Biochemist: A surface that mixes charged, polar and oily side chains is awkward to bind, since every polar group stripped of water needs a new partner. Our target is an outer membrane protein beta-barrel domain-containing protein from Bacteroidota, and our binder is a nanobody, numbered sequentially rather than by an antibody scheme.

The target is: MYKKLLFLAFTIFFVANSYSQLNVSYHQSNLPFIGVGYDINQRLTPELRLGTDQFISDMSLEAVLTYKFIKKEDYDFYGGLGYRVNAFEGLVAPVGLNFYPFNEKKFGFHIEAAPILLDADILRGSFGIHYRFL

The starting nanobody is: EVQLVESGGGTVQPGGSLRLSCEVSGTVSRSATSGWDRQAPGKQRELVATINSIDIPFYADSVKGRFAISRDKDKNTVYLEMNNLKPEDTAVYYCDVKNHHKGSPQLYTSWGQGTQVTVSS

Backbone model:
């Protein structure tokens, strides 16, 4: 088992280093999740998100497209739209802030509010860490 | 608020087949996960199968390849097709639904009364 995990980790590491536009995140939340995004034109970011609060059969998957309407060296503000399936299903409309307080601007923090409409009908608030593979 | 009624149980010979049904009434979210548990005499209740809101099934190792779970969302009915039944499959089978209230991040589970399945020669 661990050999397969090591191979997977090595493959992910190689892909991540080949695509300097990738980013990864963890969101602590009432519905916590992890995300992997790809920055297009430094503003448009498709992102896949996987809920981490539920057992495998109930794990939710979420796809969002975000746009940075304000982008500065140390921070950016984004808004977007997407859809979450499986547990707590619905239309997702995230609005958030990334903040990069360190010199290389790779590691950062974020705060997001995202209503999840339709079935879930809940406001998701989250905060956490963000890493860009610049 | 959510009621579950199991049916389709009975007695069959080893190698036989049965199809269990679970009719769900009341308010159930689109994202609800449905499933089947069983409890044999003198044993603890165990998970048999689940089907999530995107119709991906999961099975216990003891029934994988023999049982199939499915759902008809229009009829609010969950099915368990049991094939190649063995004496160790003898148990009371319970339907369950894992649901949530709108606006709440909390899941709750509702169970039915159960249906008896007996596999004997």
């Amino acid at each position: 088992m661990y050999k397969k995990l090591l191979f997977l980790a090595f493959t992910i590491f190689f892909v991540a280093n080949s695509y300097s536009q990738l980013n990864v995140s963890y969101h602590q939340s009432n519905l916590p999740f992890i995300g992997v995004g790809y920055d297009i034109n430094q503003r448009l970011t498709p992102e896949l998100r996987l809920g981490t609060d539920q057992f495998i059969s109930d794990m939710s998957l979420e796809a969002v497209l975000t746009y940075k309407f304000i982008k500065k060296e140390d921070y950016d503000f984004y808004g977007g739209l997407g859809y979450r399936v499986n547990a707590f299903e619905g239309l997702v409309a995230p609005v958030g802030l990334n903040f990069y307080p360190f010199n290389e601007k790779k590691f950062g923090f974020h705060i997001e509010a995202a209503p999840i409409l339709l079935d879930a009908d809940i406001l998701r608030g989250s905060f956490g860490i963000h890493y860009r593979f610049l | 608020e959510v009621q579950l009624v199991e049916s389709g149980g009975g007695t069959v010979q080893p190698g036989g087949s049965l199809r269990l049904s679970c009719e769900v009434s009341g308010t159930v979210s689109r994202s609800a996960t449905s499933g089947w548990d069983r409890q044999a005499p003198g044993k603890q209740r165990e998970l048999v199968a689940t089907i999530n809101s995107i119709d991906i099934p999961f099975y216990a190792d003891s029934v994988k390849g023999r049982f199939a779970i499915s759902r008809d969302k229009d009829k609010n009915t969950v099915y368990l097709e049991m094939n190649n039944l063995k004496p160790e499959d003898t148990a009371v089978y319970y339907c369950d639904v894992k649901n949530h209230h709108k606006g709440s991040p909390q899941l709750y589970t509702s169970w039915g009364q159960g249906t008896q399945v007996t596999v004997s020669s």

Structural biologist: All the structures and binding changes here are computed, not measured. The starting nanobody, our first working design, has no reliable placement on the target.

Biochemist: So its Ser104, in CDR3, has no assignable contacts. Where does Ser104→Thr stand relative to the working design?

Structural biologist: About level in predicted binding. The extra methyl leaves the placement unsettled, and we keep serine.

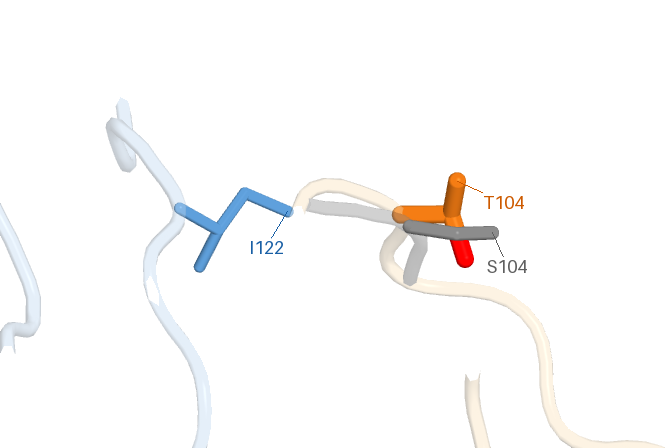
Ser104→Thr is shown near target Ile122, with the old side chain gray, the new one orange and the target blue. The close-ups each come from a single predicted structure, whose polar contacts are dashed; the text goes by what most predictions agree on, which may be fewer bonds.

Biochemist: Ser53, in CDR2, also lacks known partners. Would Ser53→His be expected to make the nanobody bind any differently?

Structural biologist: Yes, more weakly, the model predicts. Without a trustworthy pose I cannot say why.

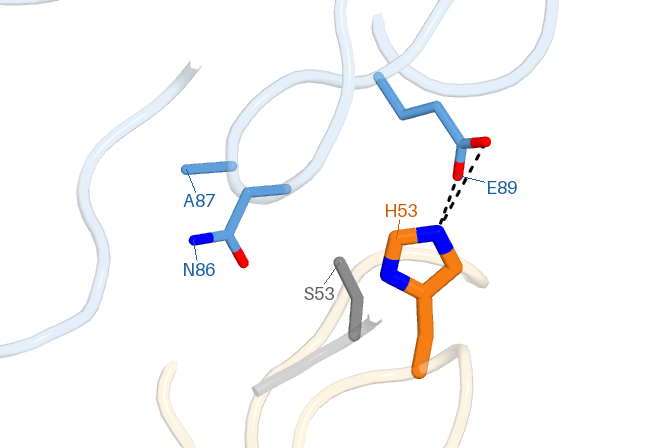
Ser53→His is shown with target Asn86, Ala87 and Glu89.

Biochemist: Does Asn52→Leu/Gly103→Pro/Gln106→Lys, spanning CDR2 and CDR3, enhance computed affinity?

Structural biologist: No, predicted affinity is diminished. There are still no dependable contacts, and no single replacement can be blamed.

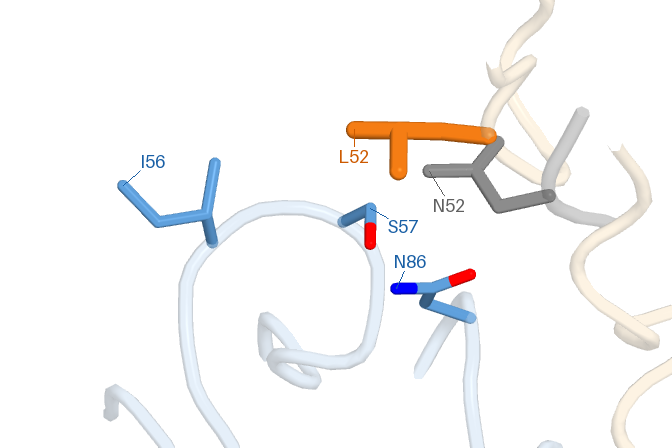
Asn52→Leu is shown with target Ile56, Ser57 and Asn86.

Biochemist: In the same loops, is the Asn52→His/Pro105→Trp/Leu107→Met mutant predicted to bind more tightly?

Structural biologist: No, it is expected to bind about as tightly. Its position remains uncertain, so the starting sequence stays.

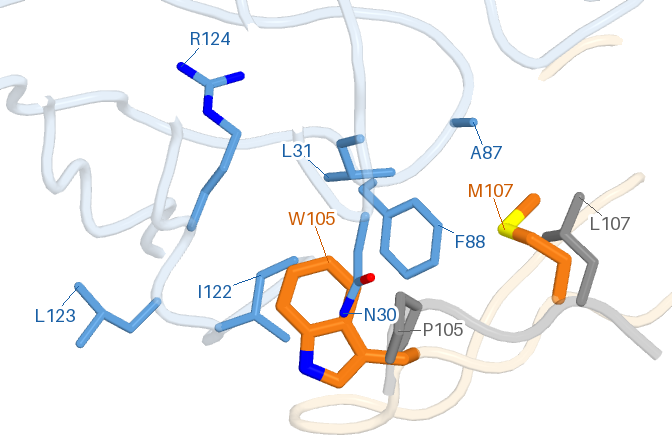
Pro105→Trp/Leu107→Met is shown with target residues including Leu31, Phe88 and Ile122.

Biochemist: Leu107, in CDR3, has no defined partner either. Is Leu107→Arg deleterious?

Structural biologist: No, it is predicted to be advantageous, and it enters the working design. A credible pose appears, in which Arg107 forms a salt bridge with target Asp58, hydrogen-bonds to target Gln54 and lies against target Phe88. Arginine probably suits this spot because it offers both a packing surface and a charged hydrogen-bond donor, whereas leucine offers only packing.

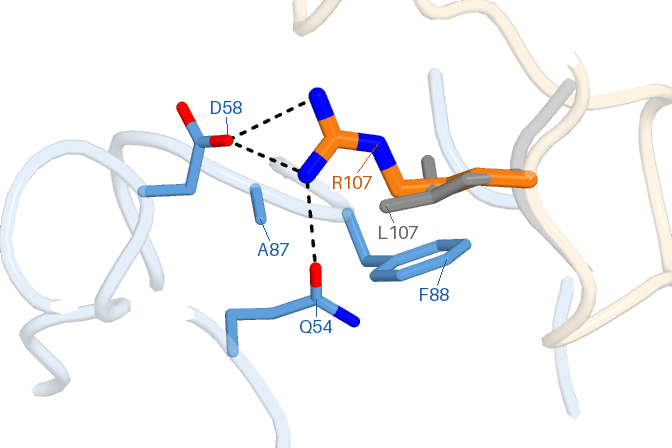
Leu107→Arg is shown with target Gln54, Asp58, Ala87 and Phe88.

Biochemist: What's the likely effect of Ser31→Ala/Ser104→Thr/Pro105→Arg?

Structural biologist: Ser31, in CDR1, rests on target Ala87 and hydrogen-bonds to the target's Asp119 and Phe88 backbone. Ser104 grazes target Phe88 and Ile122, while Pro105 sits against target Leu31. The prediction is a loss in binding. The pose becomes unreliable; removing the Ser31 hydroxyl may contribute, though the replacements cannot be separated.

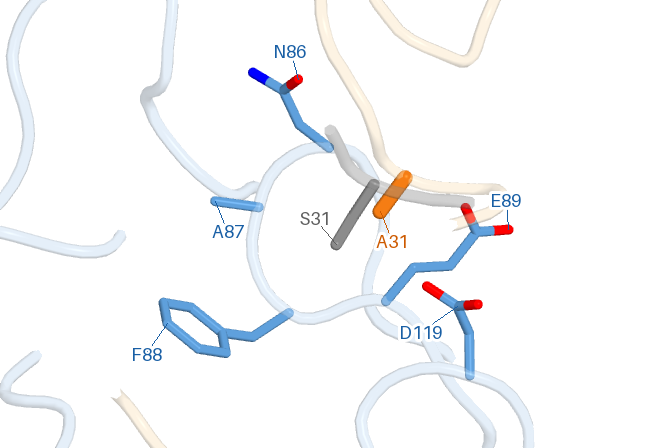
Ser31→Ala is shown with target residues including Ala87, Phe88 and Asp119.

Biochemist: Where does Thr33→Val/Lys98→Arg/Ser104→Lys stand?

Structural biologist: Thr33, in CDR1, nestles against target Asp58 and hydrogen-bonds to it. Lys98, in CDR3, just reaches that aspartate, and Ser104 has only its glancing contacts. This mutant falls behind the working design in computed binding and has no dependable pose. Valine keeps threonine's shape without its hydroxyl, which could leave the carboxylate short of a partner.

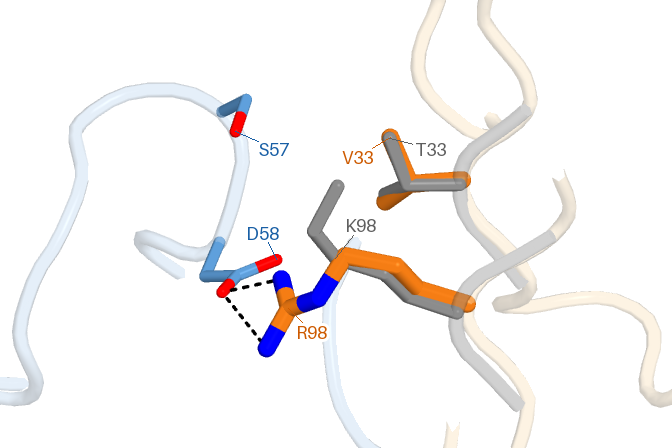
Thr33→Val/Lys98→Arg is shown with target Ser57 and Asp58.

Biochemist: Would Ser31→Tyr/Lys102→Arg/Gly103→Asn change predicted binding?

Structural biologist: Besides Ser31 and its hydrogen bonds, that involves two CDR3 residues: Lys102 pairs with target Asp121, and Gly103 bonds backbone to backbone with target Ala120 and Asp121. Yes, modelled binding is weaker. The placement is again uncertain. Tyrosine may be too large for the serine's niche, or asparagine may disfavor a backbone shape that glycine allows.

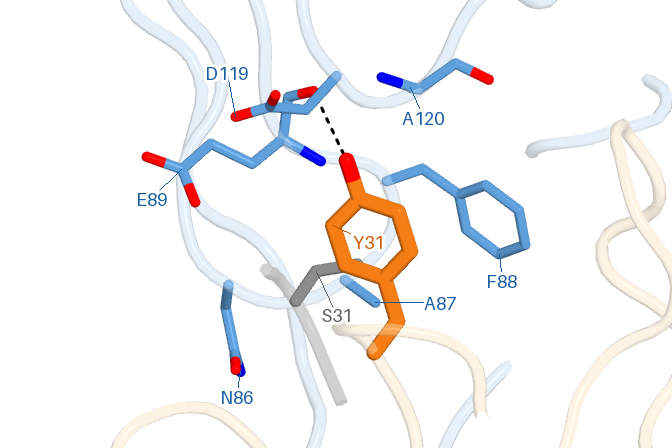
Ser31→Tyr is shown with target residues including Phe88, Asp119 and Ala120.

Biochemist: Does Ser31→Val/Phe58→Tyr/Arg107→Tyr show enhanced modelled affinity?

Structural biologist: The nanobody's Phe58, in CDR2, only brushes target Ser57, while Ser31 and Arg107 engage target Asp119 and Asp58 respectively. No, predicted affinity is diminished, and no new contacts can be trusted. Tyrosine cannot supply arginine's salt bridge, nor valine serine's hydroxyl, so either loss could matter.

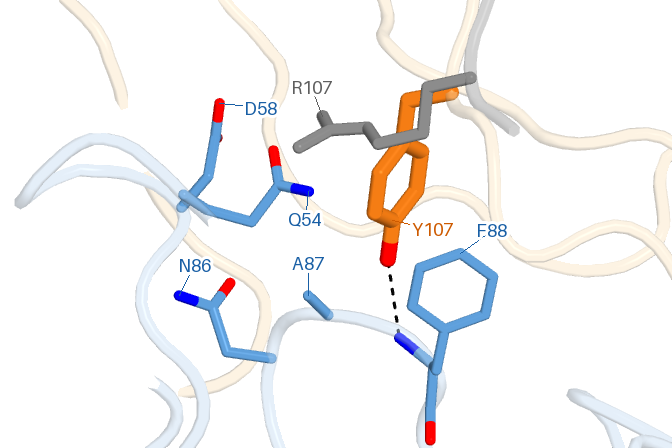
Arg107→Tyr is shown with target residues including Gln54, Asp58 and Phe88.

Biochemist: Is the Arg30→Asp/Ser53→Asn/Ser104→Trp mutant predicted to bind more tightly?

Structural biologist: Arg30, in CDR1, makes a salt bridge with target Glu89 and meets target Asp119 through packing and a backbone hydrogen bond. Ser53 skims target Asn86, and Ser104 remains peripheral. No, it is expected to bind less tightly. No clear pose emerges, but I suspect repulsion from putting an aspartate beside two target carboxylates.

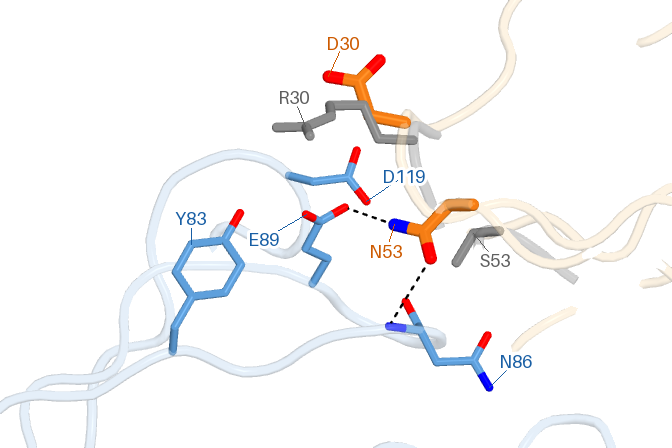
Arg30→Asp/Ser53→Asn is shown with target Tyr83, Asn86, Glu89 and Asp119.

Biochemist: Is Ile54→Leu/Lys102→Arg deleterious?

Structural biologist: Ile54, in CDR2, hardly reaches target Val85 and Asn86, and Lys102 has its salt bridge with target Asp121. No, the pair is computed to help binding, and both join the working design. Leu54 settles against those same two neighbors. Arg102 keeps the bridge and adds a hydrogen bond to the backbone of target Leu118, while nanobody His100 gains one to that of target Asp119. Either closer packing or the added bonds could be responsible. Arg102 is evidently tolerable, which shifts suspicion for the earlier loss toward its companions, Tyr31 and Asn103.

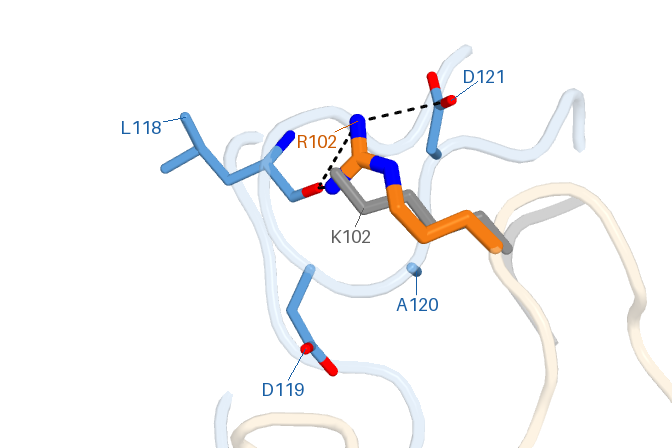
Lys102→Arg is shown with target Leu118, Asp119, Ala120 and Asp121.

Biochemist: What's the likely effect of Ser29→Lys?

Structural biologist: Ser29, in CDR1, makes only faint contact with target Asp119. A gain in binding is predicted, and we carry it forward. Lys29 lies along that aspartate and hydrogen-bonds to its backbone, so extra reach and positive charge probably suit this acidic loop. Elsewhere, nanobody Pro105 adds packing with target Asn30 and Ile122, and His100 shifts its bond to the backbone of target Ala120. The gain comes despite Lys98 losing a salt bridge with target Asp58 and Arg102 losing its bond to target Leu118.

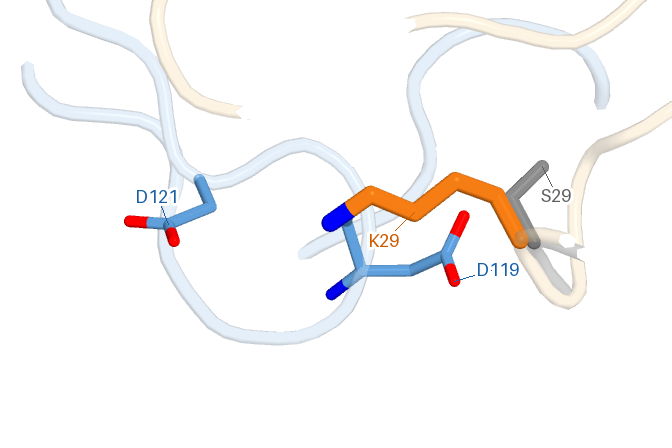
Ser29→Lys is shown with target Asp119 and Asp121.

Biochemist: Where does Thr33→Tyr stand against that working design?

Structural biologist: Thr33 still touches and hydrogen-bonds to target Asp58. The mutant is far behind in predicted binding. Tyr33 contacts target Asp58 and Asn86, but hydrogen-bonds only to the latter. Nanobody Ser53 gains a bond to the backbone of target Asn86, yet Ser31 loses its bond to target Phe88, and Arg30 its packing on target Asp119. The ring seems to sacrifice a well-placed hydroxyl and disturb the rest of CDR1.

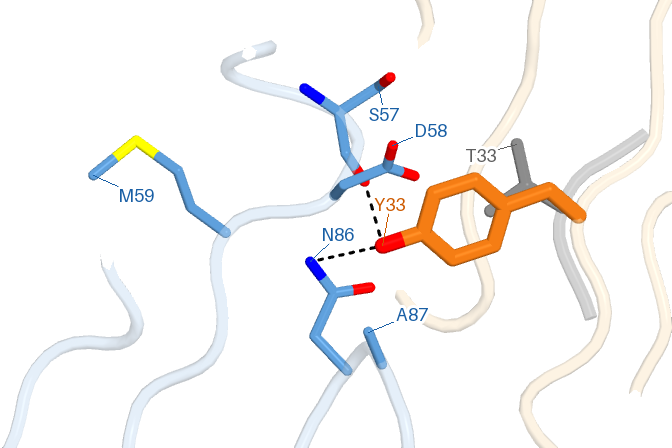
Thr33→Tyr is shown with target residues including Ser57, Asp58 and Asn86.

Biochemist: Would Arg30→Lys/Pro105→Leu be expected to bind any differently?

Structural biologist: Arg30 holds target Glu89 and Asp119, and Pro105 fits against target Asn30, Leu31 and Ile122. Yes, much more weakly, by prediction. Lys30 preserves arginine's interactions, and Leu105 keeps proline's neighbors while adding target Phe88. However, Ser31 loses its bond to target Phe88, Arg107 its bond to target Gln54, and Thr33 its packing on target Asp58. The bulkier leucine may shift the interface, though this pair does not isolate it.

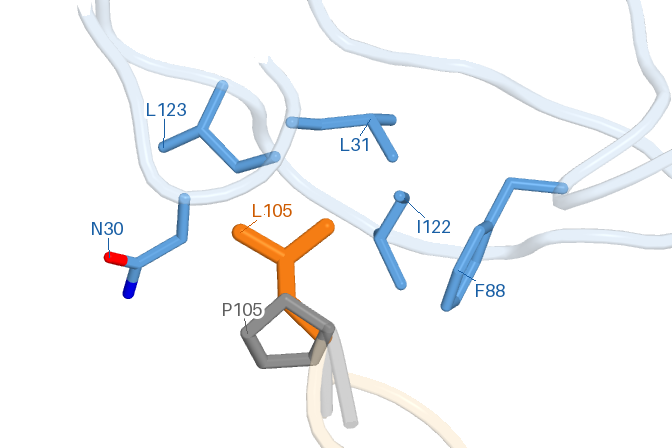
Pro105→Leu is shown with target residues including Asn30, Leu31, Phe88 and Ile122.

Biochemist: At that same packed proline, does Pro105→Val alone enhance predicted affinity?

Structural biologist: No, computed affinity is diminished. Val105 touches target Asn30 and Phe88 but gives up target Leu31 and Ile122, and Ser31 again loses its bond to the target's Phe88 backbone. Proline's compact ring and restricted backbone probably matter more than hydrophobicity alone.

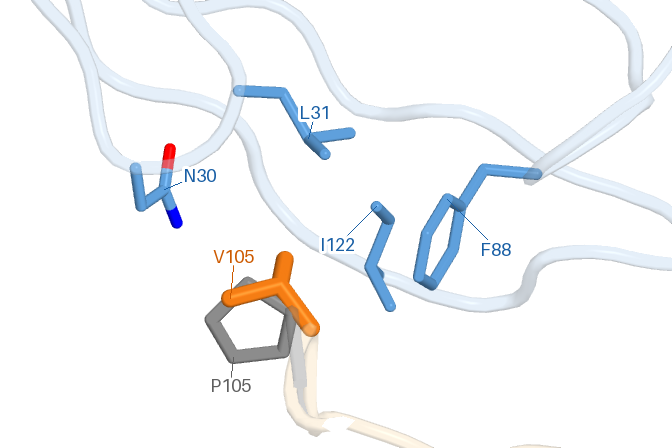
Pro105→Val is shown with target Asn30, Leu31, Phe88 and Ile122.

Biochemist: Is the Arg30→Lys/Ser53→Asn/His101→Arg mutant expected to bind more tightly?

Structural biologist: Arg30 has its two acidic partners, Ser53 scarcely meets target Asn86, and His101, in CDR3, has no persistent contact. Yes, it is predicted to bind more tightly, and all three are kept. Asn53 fits against target Asn86, with hydrogen bonds involving each residue's backbone, and also bonds to target Glu89. Lys30 retains the old contacts, and Arg101 finds no steady partner. The new amide network is a plausible cause, but added positive charge could contribute. Both Lys30 and Asn53 also occur in poorer mutants, so a combination's outcome need not apply to each member.

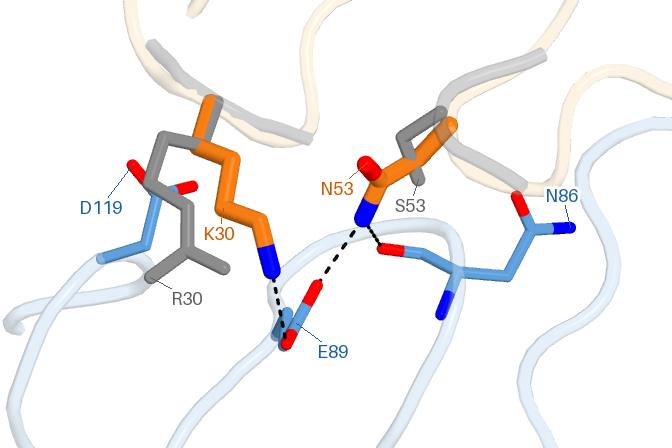
Arg30→Lys/Ser53→Asn is shown with target Asn86, Glu89 and Asp119.

Biochemist: Which design is best overall?

Structural biologist: This one, carrying Ser29→Lys/Arg30→Lys/Ser53→Asn/Ile54→Leu/His101→Arg/Lys102→Arg/Leu107→Arg. Its predicted binding is far better than the starting nanobody's, with moderate confidence in the interface.

Its sequence is: EVQLVESGGGTVQPGGSLRLSCEVSGTVKKSATSGWDRQAPGKQRELVATINNLDIPFYADSVKGRFAISRDKDKNTVYLEMNNLKPEDTAVYYCDVKNHRRGSPQRYTSWGQGTQVTVSS

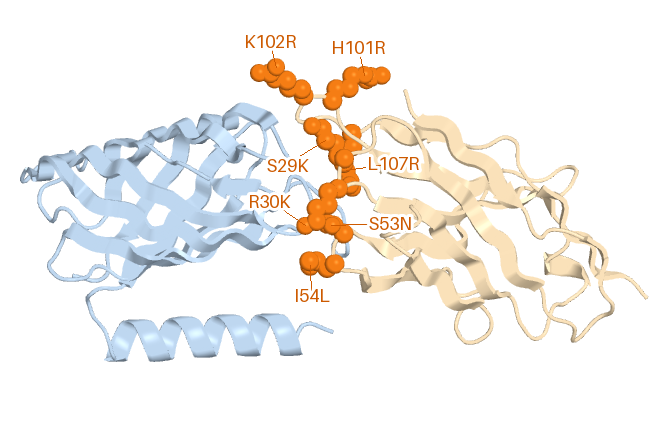
The whole final complex is shown with the target pale blue, the nanobody pale orange and the side chains that differ from the start as orange spheres.

Biochemist: What does this target want from a binder?

Structural biologist: The predictions favor basic side chains facing its carboxylates: Arg107 at target Asp58, Lys29 at target Asp119, and lysine or arginine at positions 30 and 102 for target Glu89 and Asp121. Between them they favor compact hydrogen-bonding residues, namely the nanobody's Ser31, Thr33 and Asn53. Its Gly103 supplies backbone pairing, while Leu54 and Pro105 provide packing.

They argue most directly against tyrosine at position 33 and valine at 105. Less certainly, since those replacements come in groups, they disfavor leucine at 105, an acid at 30, and giving up Ser31 or Arg107. Extra bulk looks a poor trade wherever it costs neighboring hydrogen bonds.